Biochemist: The target is ribosomal protein S6 from Glaucocystis: MSITTLKKLQNLNDYETVYILKPDLTASSIMEDIQKYQSLLLEKGADKFIIQNRGKCELVNPVNKFTYGVYVQMNYKAEGKIISLLEKALRLNENVLRFLTIKK

The starting nanobody, numbered sequentially along its chain, is: EVQLQASGGGLVQAGGSLRLSCAASRSISDVVYAGWYRQAPGKQRELVASIFKNGSTYYPDSVKGRFAISRDNAENTVYLQMNSLKPEDTAVYYCNTLSSDGDQFWGQGTQVTVSS

The two are predicted to dock like this:
């Protein structure tokens, strides 16, 4: 393995983004949103996706009168600079109640 | 900055066809998602077609087989071909895009009216 390959691997980090969708979305709407964010990250070079629909769960802190939401957990490898692009897209989607990204 | 211009609506008899256009003010090569939505009076806005940069498409059962979404990067335009139109397709149709840099844009809408 070359030193250039090792440096390239060191530029990718493990991330976990959890986003919470409105509880009354159809299954197809949930899948559309999941595919949107995966597509954005793929376009920016992310890989190694594990995406899980955790289902409807109670919110610790209600958002706009919603006490429940659909939790989606997305684990992936990416360069850190694309996290701000993902979070901009999440912030602008009216179906997204909350999100959080953790670098692992 | 992207501005989206939706056009191509109008009045058509049931069974007819229309092609809607969503023209972007600049290149759509970085658009990862485009969708067409419609809203009839008194109803919630609903997705009727979507296309991803990798070519994947989705249609709800109400329009599957009758509507076709496509994109043309050379024309910076997303299209919705609507065939076998029914009175229940009457609505204002809106286009929507998501770019890879996280920006989302909506067109102003175009009225489609299908007479029986």

Structural biologist: Every structure and every effect on binding we discuss is computed rather than measured.

Biochemist: What does S100E do in the binder's CDR3?

Structural biologist: Predicted affinity is much lower. Binder S100 rests against target E43, whereas the mutant has no reliable bound arrangement. A longer, negative side chain beside that glutamate could cause repulsion or crowding. The starting design remains our reference.

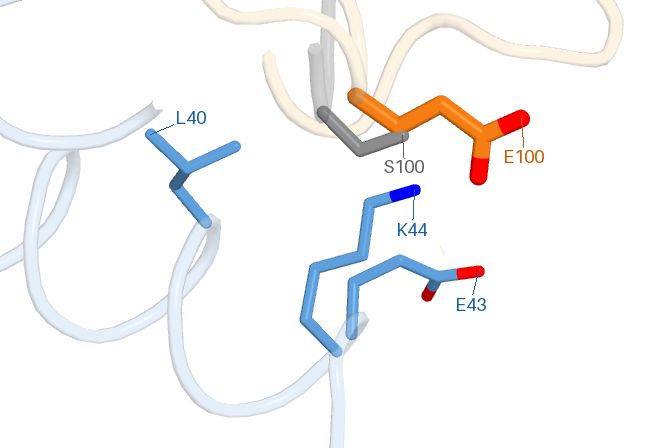
Binder substitution S100E near target L40, E43 and K44, with the old side chain gray, the new one orange and the target's residues blue. Dashes in these pictures mark polar contacts in a single prediction; a bond that most other predictions lack is treated as absent in the text.

Biochemist: How does F52L in CDR2 fare together with N96D in CDR3?

Structural biologist: The modelled interface deteriorates sharply. Binder F52 lies against target Q35 and K36, while leucine only grazes Q35 and S39. The new aspartate forms a salt bridge with target K36 but sits near the like charge of E32. Despite some gains elsewhere, binder S50 loses its hydrogen bond to target E32, and binder Y58 lets go of target S28. Either substitution could be responsible.

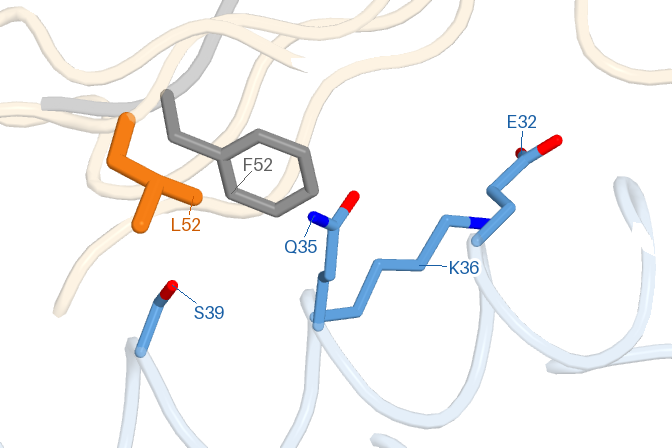
Binder F52L with target E32, Q35, K36 and S39.

Biochemist: And S56Y, in CDR2?

Structural biologist: Predicted affinity is essentially unchanged. Serine and tyrosine both just brush target Q35, so the ring seems to find little to grip. Target E32 gains packing from binder Y33 and loses it from Y58. The reference stays.

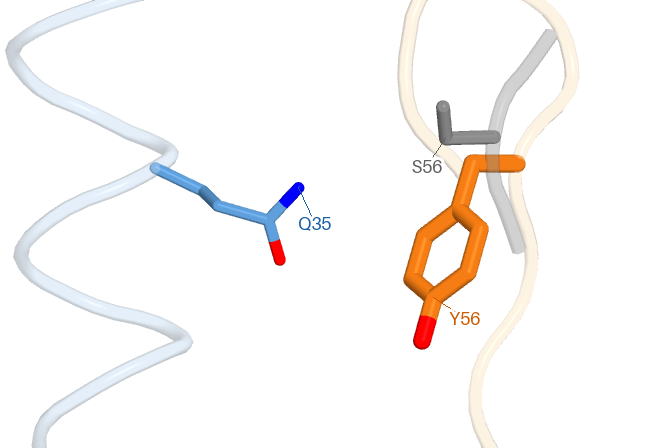
Binder S56Y beside target Q35.

Biochemist: What about Y33F, in CDR1?

Structural biologist: That gives a far lower predicted affinity. Binder Y33 packs against target K36, but with phenylalanine the binder cannot be placed with confidence. Only the hydroxyl is removed, which suggests that a polar group on the ring matters here, perhaps because target E32 is nearby.

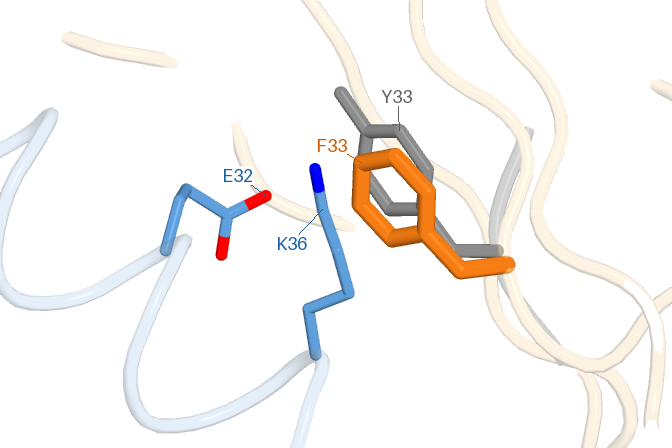
Binder Y33F with target E32 and K36.

Biochemist: Suppose CDR3 takes both G102Y and D103Q.

Structural biologist: The modelled interface deteriorates severely. Binder G102 lightly touches target L40, L85, K88, A89 and L92, and binder D103 forms a salt bridge with K88. The mutant has no dependable docking. Tyrosine may not fit where glycine does, and glutamine lacks the charge for that bridge, but the pair doesn't separate these explanations.

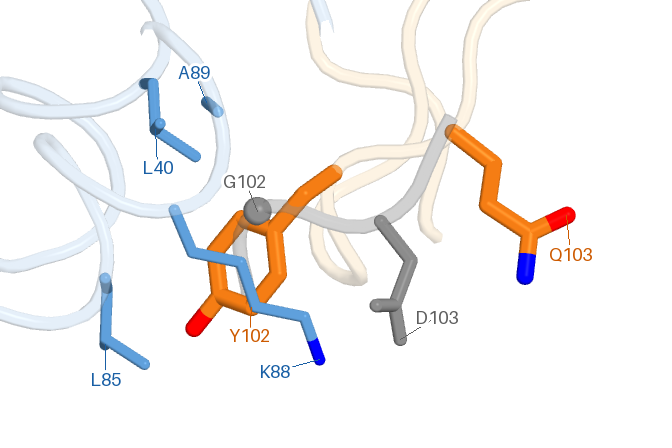
Binder G102Y and D103Q with target L40, L85, K88 and A89.

Biochemist: What happens with N54S in CDR2 plus S99T in CDR3?

Structural biologist: Predicted affinity is lower. Binder position 54 has no persistent target contact with either residue, and position 99 skims target L40 before and after. Binder D101 even gains a salt bridge to target K44, so the contacts don't explain the decline.

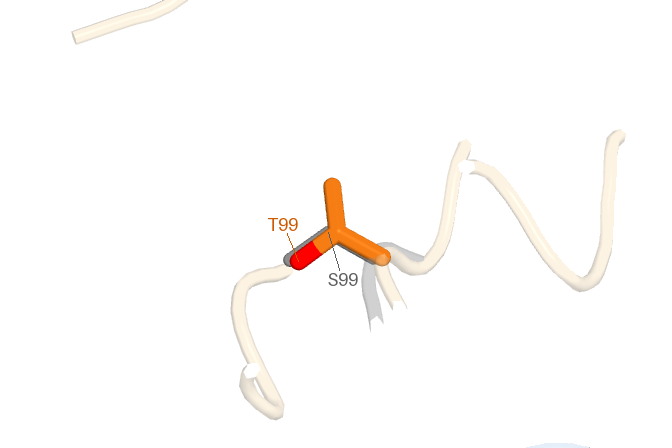
Binder S99T, with no target residue close enough to be drawn.

Biochemist: How does Y33L compare with the reference?

Structural biologist: Its predicted affinity is much lower. The tyrosine's packing against target K36 gives way to an uncertain placement of the binder. Leucine is hydrophobic, but has neither a flat ring to lay along the lysine nor a hydrogen bond donor, and both may count.

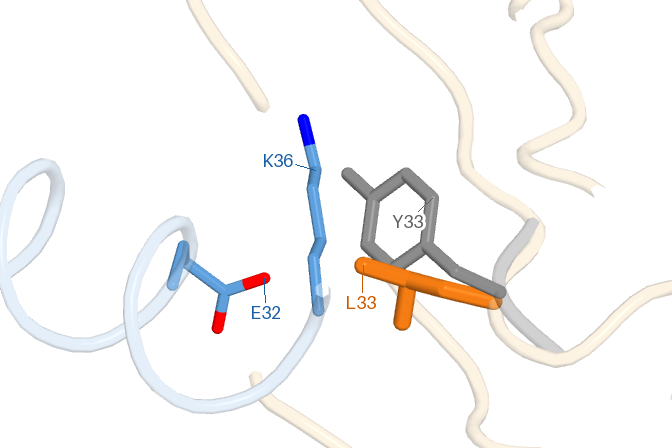
Binder Y33L, overlaid on the reference pose, with target E32 and K36.

Biochemist: Take K53H in CDR2 with G102W.

Structural biologist: There is a large deterioration in the modelled interface. Binder K53 packs against target E43 and forms a salt bridge with it, while G102 lies by the target's leucine-rich patch. No convincing complex emerges for the mutant. Histidine is shorter and mostly neutral, so it may miss the bridge, and tryptophan may crowd the patch. I can't assign the loss to either alone.

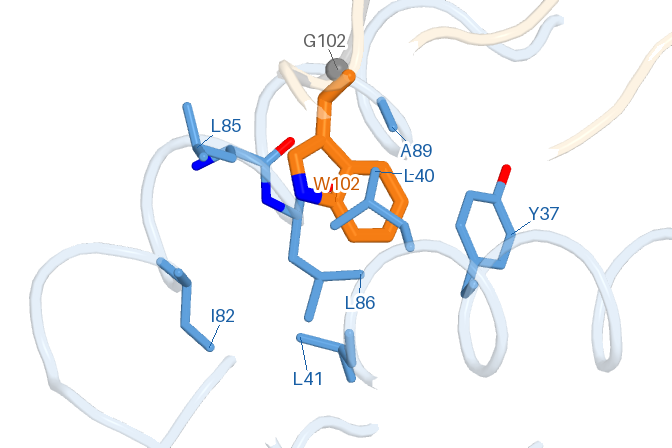
Binder G102W, overlaid on the reference pose, with target residues including L40, L85, L86 and A89.

Biochemist: What is the result for S100G?

Structural biologist: Predicted affinity ends up far lower. The serine leans on target E43, and without it the binder has no well-defined position. Glycine adds no charge or bulk, so the explanation for S100E cannot cover both. Serine may help hold CDR3 in shape, which a flexible glycine would do less well.

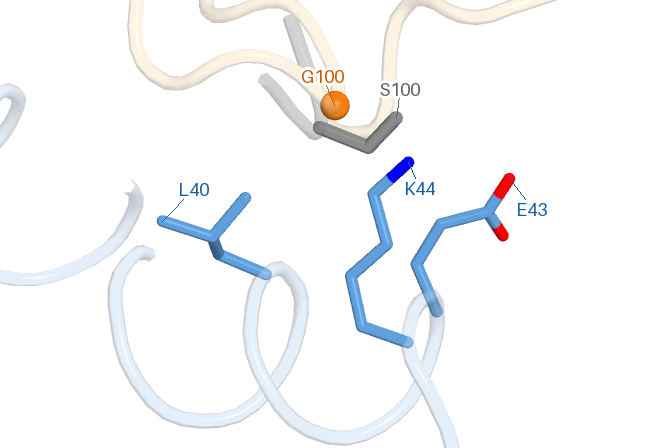
Binder S100G with target L40, E43 and K44.

Biochemist: And S99L on its own?

Structural biologist: The modelled interface deteriorates. Leucine, like serine, hardly reaches target L40, so the added hydrophobic surface makes no real packing. Binder Y33 and F52 gain contact with target E32, while Y58 loses it and binder S100 comes away from target E43. The effect may be indirect, through the way the loops sit.

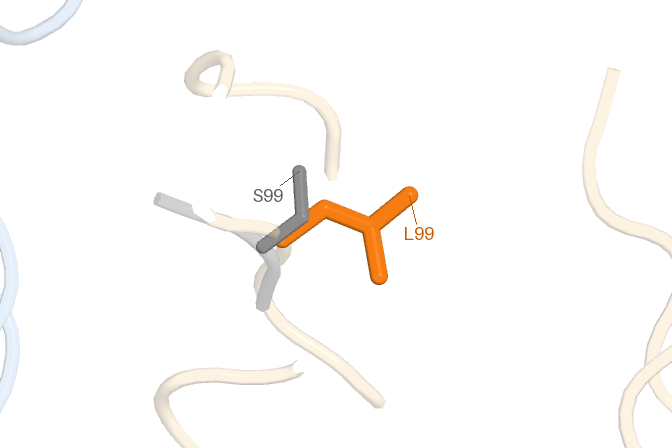
Binder S99L, with no target residue near enough to be drawn.

Biochemist: What does Y33T give?

Structural biologist: A much lower predicted affinity. Where tyrosine covers target K36, threonine leaves no trustworthy model of the complex. It has a hydroxyl, but on a short, branched side chain. Together with phenylalanine and leucine, this suggests that the position needs both a ring and a donor with some reach.

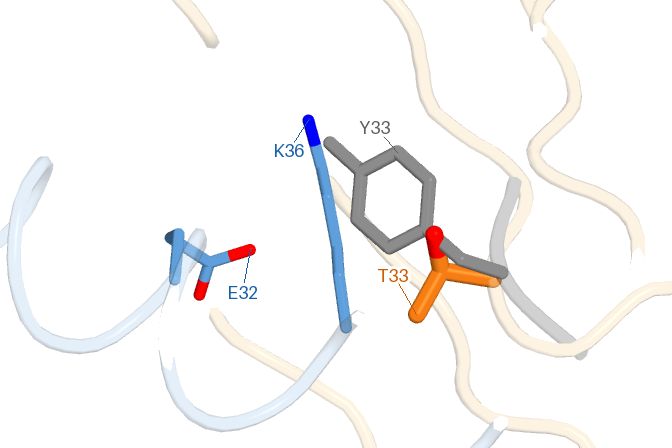
Binder Y33T, superimposed on the reference pose, with target E32 and K36.

Biochemist: How about F52N combined with G102N?

Structural biologist: The modelled interface deteriorates greatly. In the reference, binder F52 packs against target Q35 and K36, and G102 skirts the patch around L85 and A89. The mutant's contacts are too uncertain to describe. Asparagine removes an aromatic face at one site and brings a polar group toward hydrophobic residues at the other, and either could be costly.

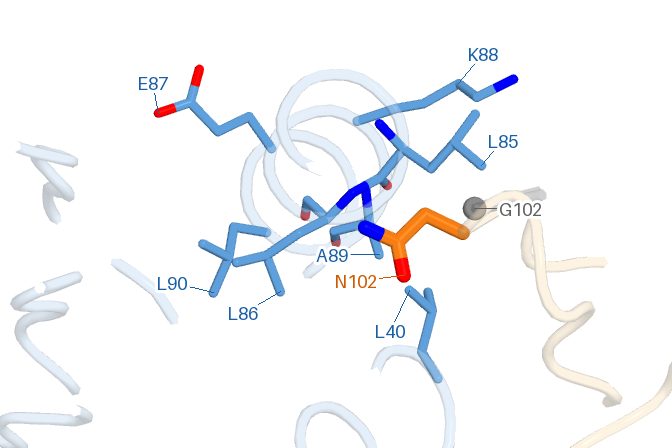
Binder G102N, superimposed on the reference pose, with target residues including L40, L85, K88 and A89.

Biochemist: What comes of Y58H in CDR2 with S99W?

Structural biologist: Predicted affinity is higher, and this mutant becomes the reference. Binder Y58 hydrogen-bonds to target S28 and packs against S28 and E32; histidine instead hydrogen-bonds to E32 and Q35. Binder S56 also gains a hydrogen bond to Q35, while S100 loses its packing on target E43. W99 still only grazes target L40. The histidine's ring nitrogens plausibly suit this polar stretch of helix, but neither substitution appears alone, so the credit belongs to the pair.

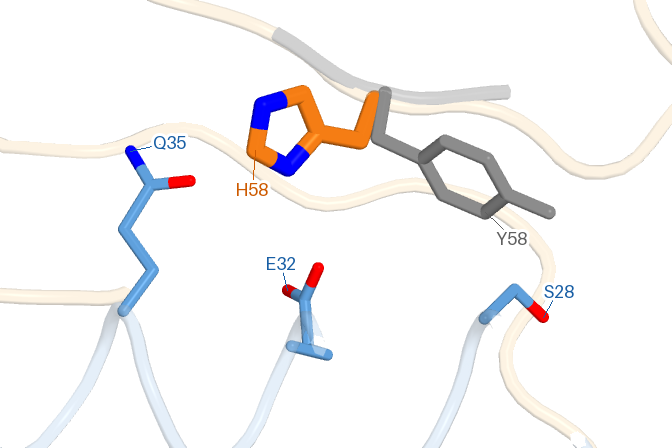
Binder Y58H with target S28, E32 and Q35.

Biochemist: On that background, what does Y33W do?

Structural biologist: The modelled interface improves, so Y33W is carried forward. In the reference, binder Y33 hydrogen-bonds to target E32 and packs against E32 and K36. Tryptophan keeps the hydrogen bond and the K36 packing. Its indole offers a broad ring and an NH donor, a combination that phenylalanine, leucine and threonine lack. That may explain why it fits, but the contacts don't show why it beats tyrosine: the hydrogen bonds from binder Y37 to target K36 and from binder S56 to target Q35 actually disappear.

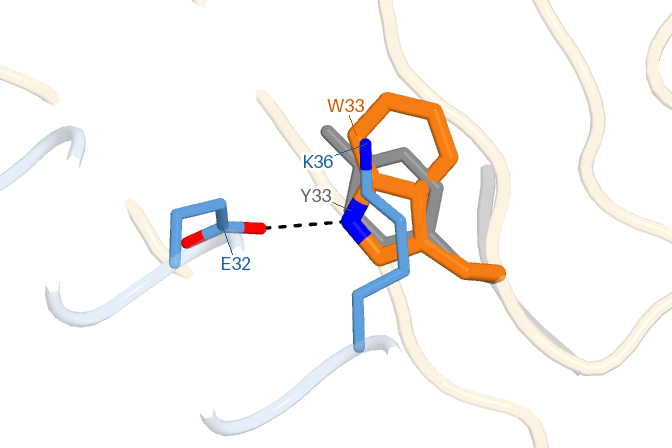
Binder Y33W with target E32 and K36.

Biochemist: And Q104S, in CDR3?

Structural biologist: Predicted affinity is higher, and Q104S joins the reference. Binder Q104 hydrogen-bonds to the backbone of target A89, whereas serine makes only a glancing contact with L92. Losing a hydrogen bond doesn't account for a gain. Possibly the shorter side chain lets the loop settle more comfortably against the helix.

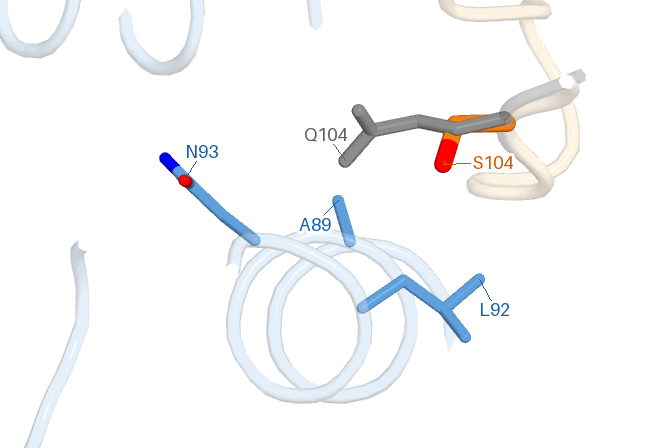
Binder Q104S with target A89, L92 and N93.

Biochemist: What about S50G, in CDR2?

Structural biologist: The modelled interface deteriorates markedly. Binder S50 hydrogen-bonds to target E32, and glycine makes no lasting contact. The salt bridge between the binder's framework R45 and target E94 goes too. I infer that this small hydroxyl helps position the binder as a whole, so the reference keeps its serine.

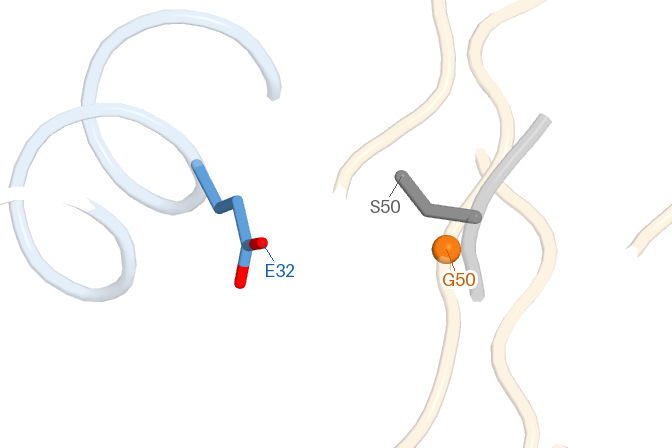
Binder S50G beside target E32.

Biochemist: How does G102M fare?

Structural biologist: Its predicted affinity is far lower. In the reference, binder G102 makes a backbone-to-backbone hydrogen bond with target A89; with methionine, no reliable complex is predicted. This substitution isolates the position, and even a flexible hydrophobic side chain is poorly tolerated. The close approach probably needs glycine's small size or its backbone freedom, which also fits the mutants carrying tyrosine, tryptophan or asparagine here.

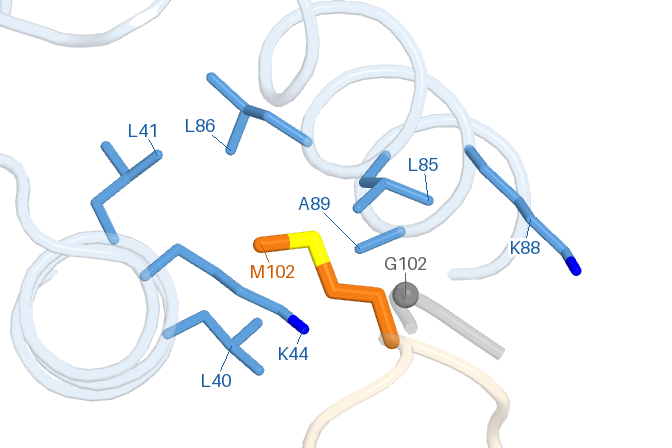
Binder G102M with target residues including L40, L85, K88 and A89.

Biochemist: And F52L paired with G102L?

Structural biologist: The modelled interface deteriorates heavily. In the reference, binder F52 spreads across target E32, Q35, K36 and S39, and G102 bonds to the backbone of A89. The mutant finds no secure placement. Leucine probably covers less of the helix than phenylalanine, but replacing the glycine could be enough by itself.

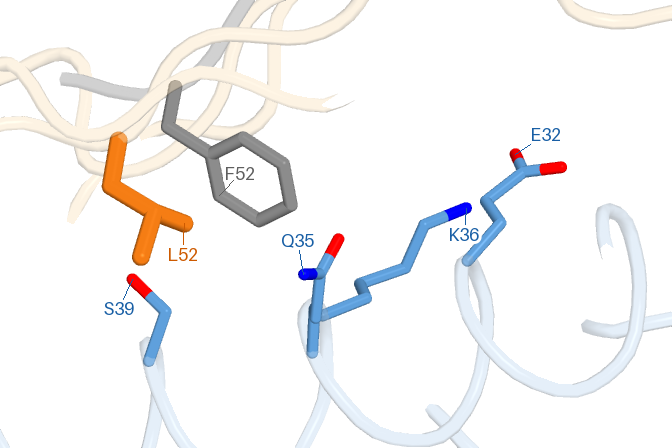
Binder F52L with target E32, Q35, K36 and S39.

Biochemist: Which design is best overall?

Structural biologist: The one carrying Y33W, Y58H, S99W and Q104S. Its predicted affinity is much higher than the starting design's, and its interface is modelled with confidence. Its sequence is: EVQLQASGGGLVQAGGSLRLSCAASRSISDVVWAGWYRQAPGKQRELVASIFKNGSTHYPDSVKGRFAISRDNAENTVYLQMNSLKPEDTAVYYCNTLWSDGDSFWGQGTQVTVSS

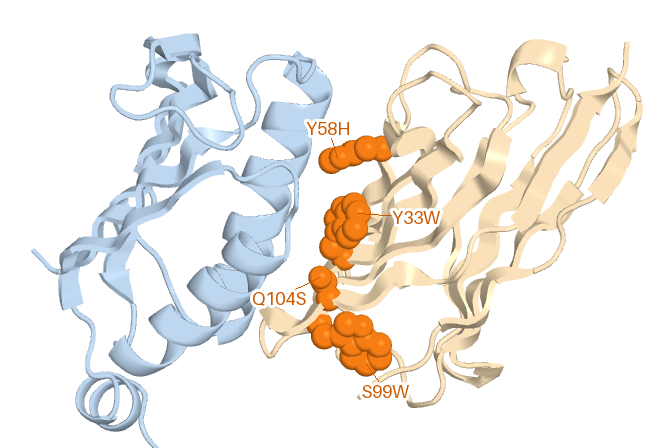
The whole final complex, with the target pale blue, the binder pale orange and the side chains that differ from the start as orange spheres.

Biochemist: So what does this target want from a binder?

Structural biologist: Along the target helix from E32 to E43, the predictions favor hydrogen bond donors and aromatic packing. Target E32 is met by binder W33, S50 and H58, with H58 also reaching Q35. Position 33 does best with a large ring bearing a donor, and position 50 with its hydroxyl intact. Binder W33, F52 and L98 pack against target K36, L47 against E32, and V32 against S39, L40 and E43. Keeping F52 looks prudent, though it never changes alone, and H58 and W99 are supported only as a pair.

At the target's other helix, the predictions favor glycine at binder 102, with the loop backbone hydrogen-bonding to target K88 and A89, and serine over glutamine at binder 104. The best model also matches charges, pairing binder K53 with target E43, binder D103 with target K88 and binder R45 with target E94, although none of these bridges is tested in isolation.

The predictions argue against adding a side chain at binder 102, removing the ring or donor at 33, putting glycine at 50 or 100, glutamate at 100, or leucine at 99. The target's hydrophobic patch around L85 and A89 seems to want a closely fitting backbone rather than more bulk.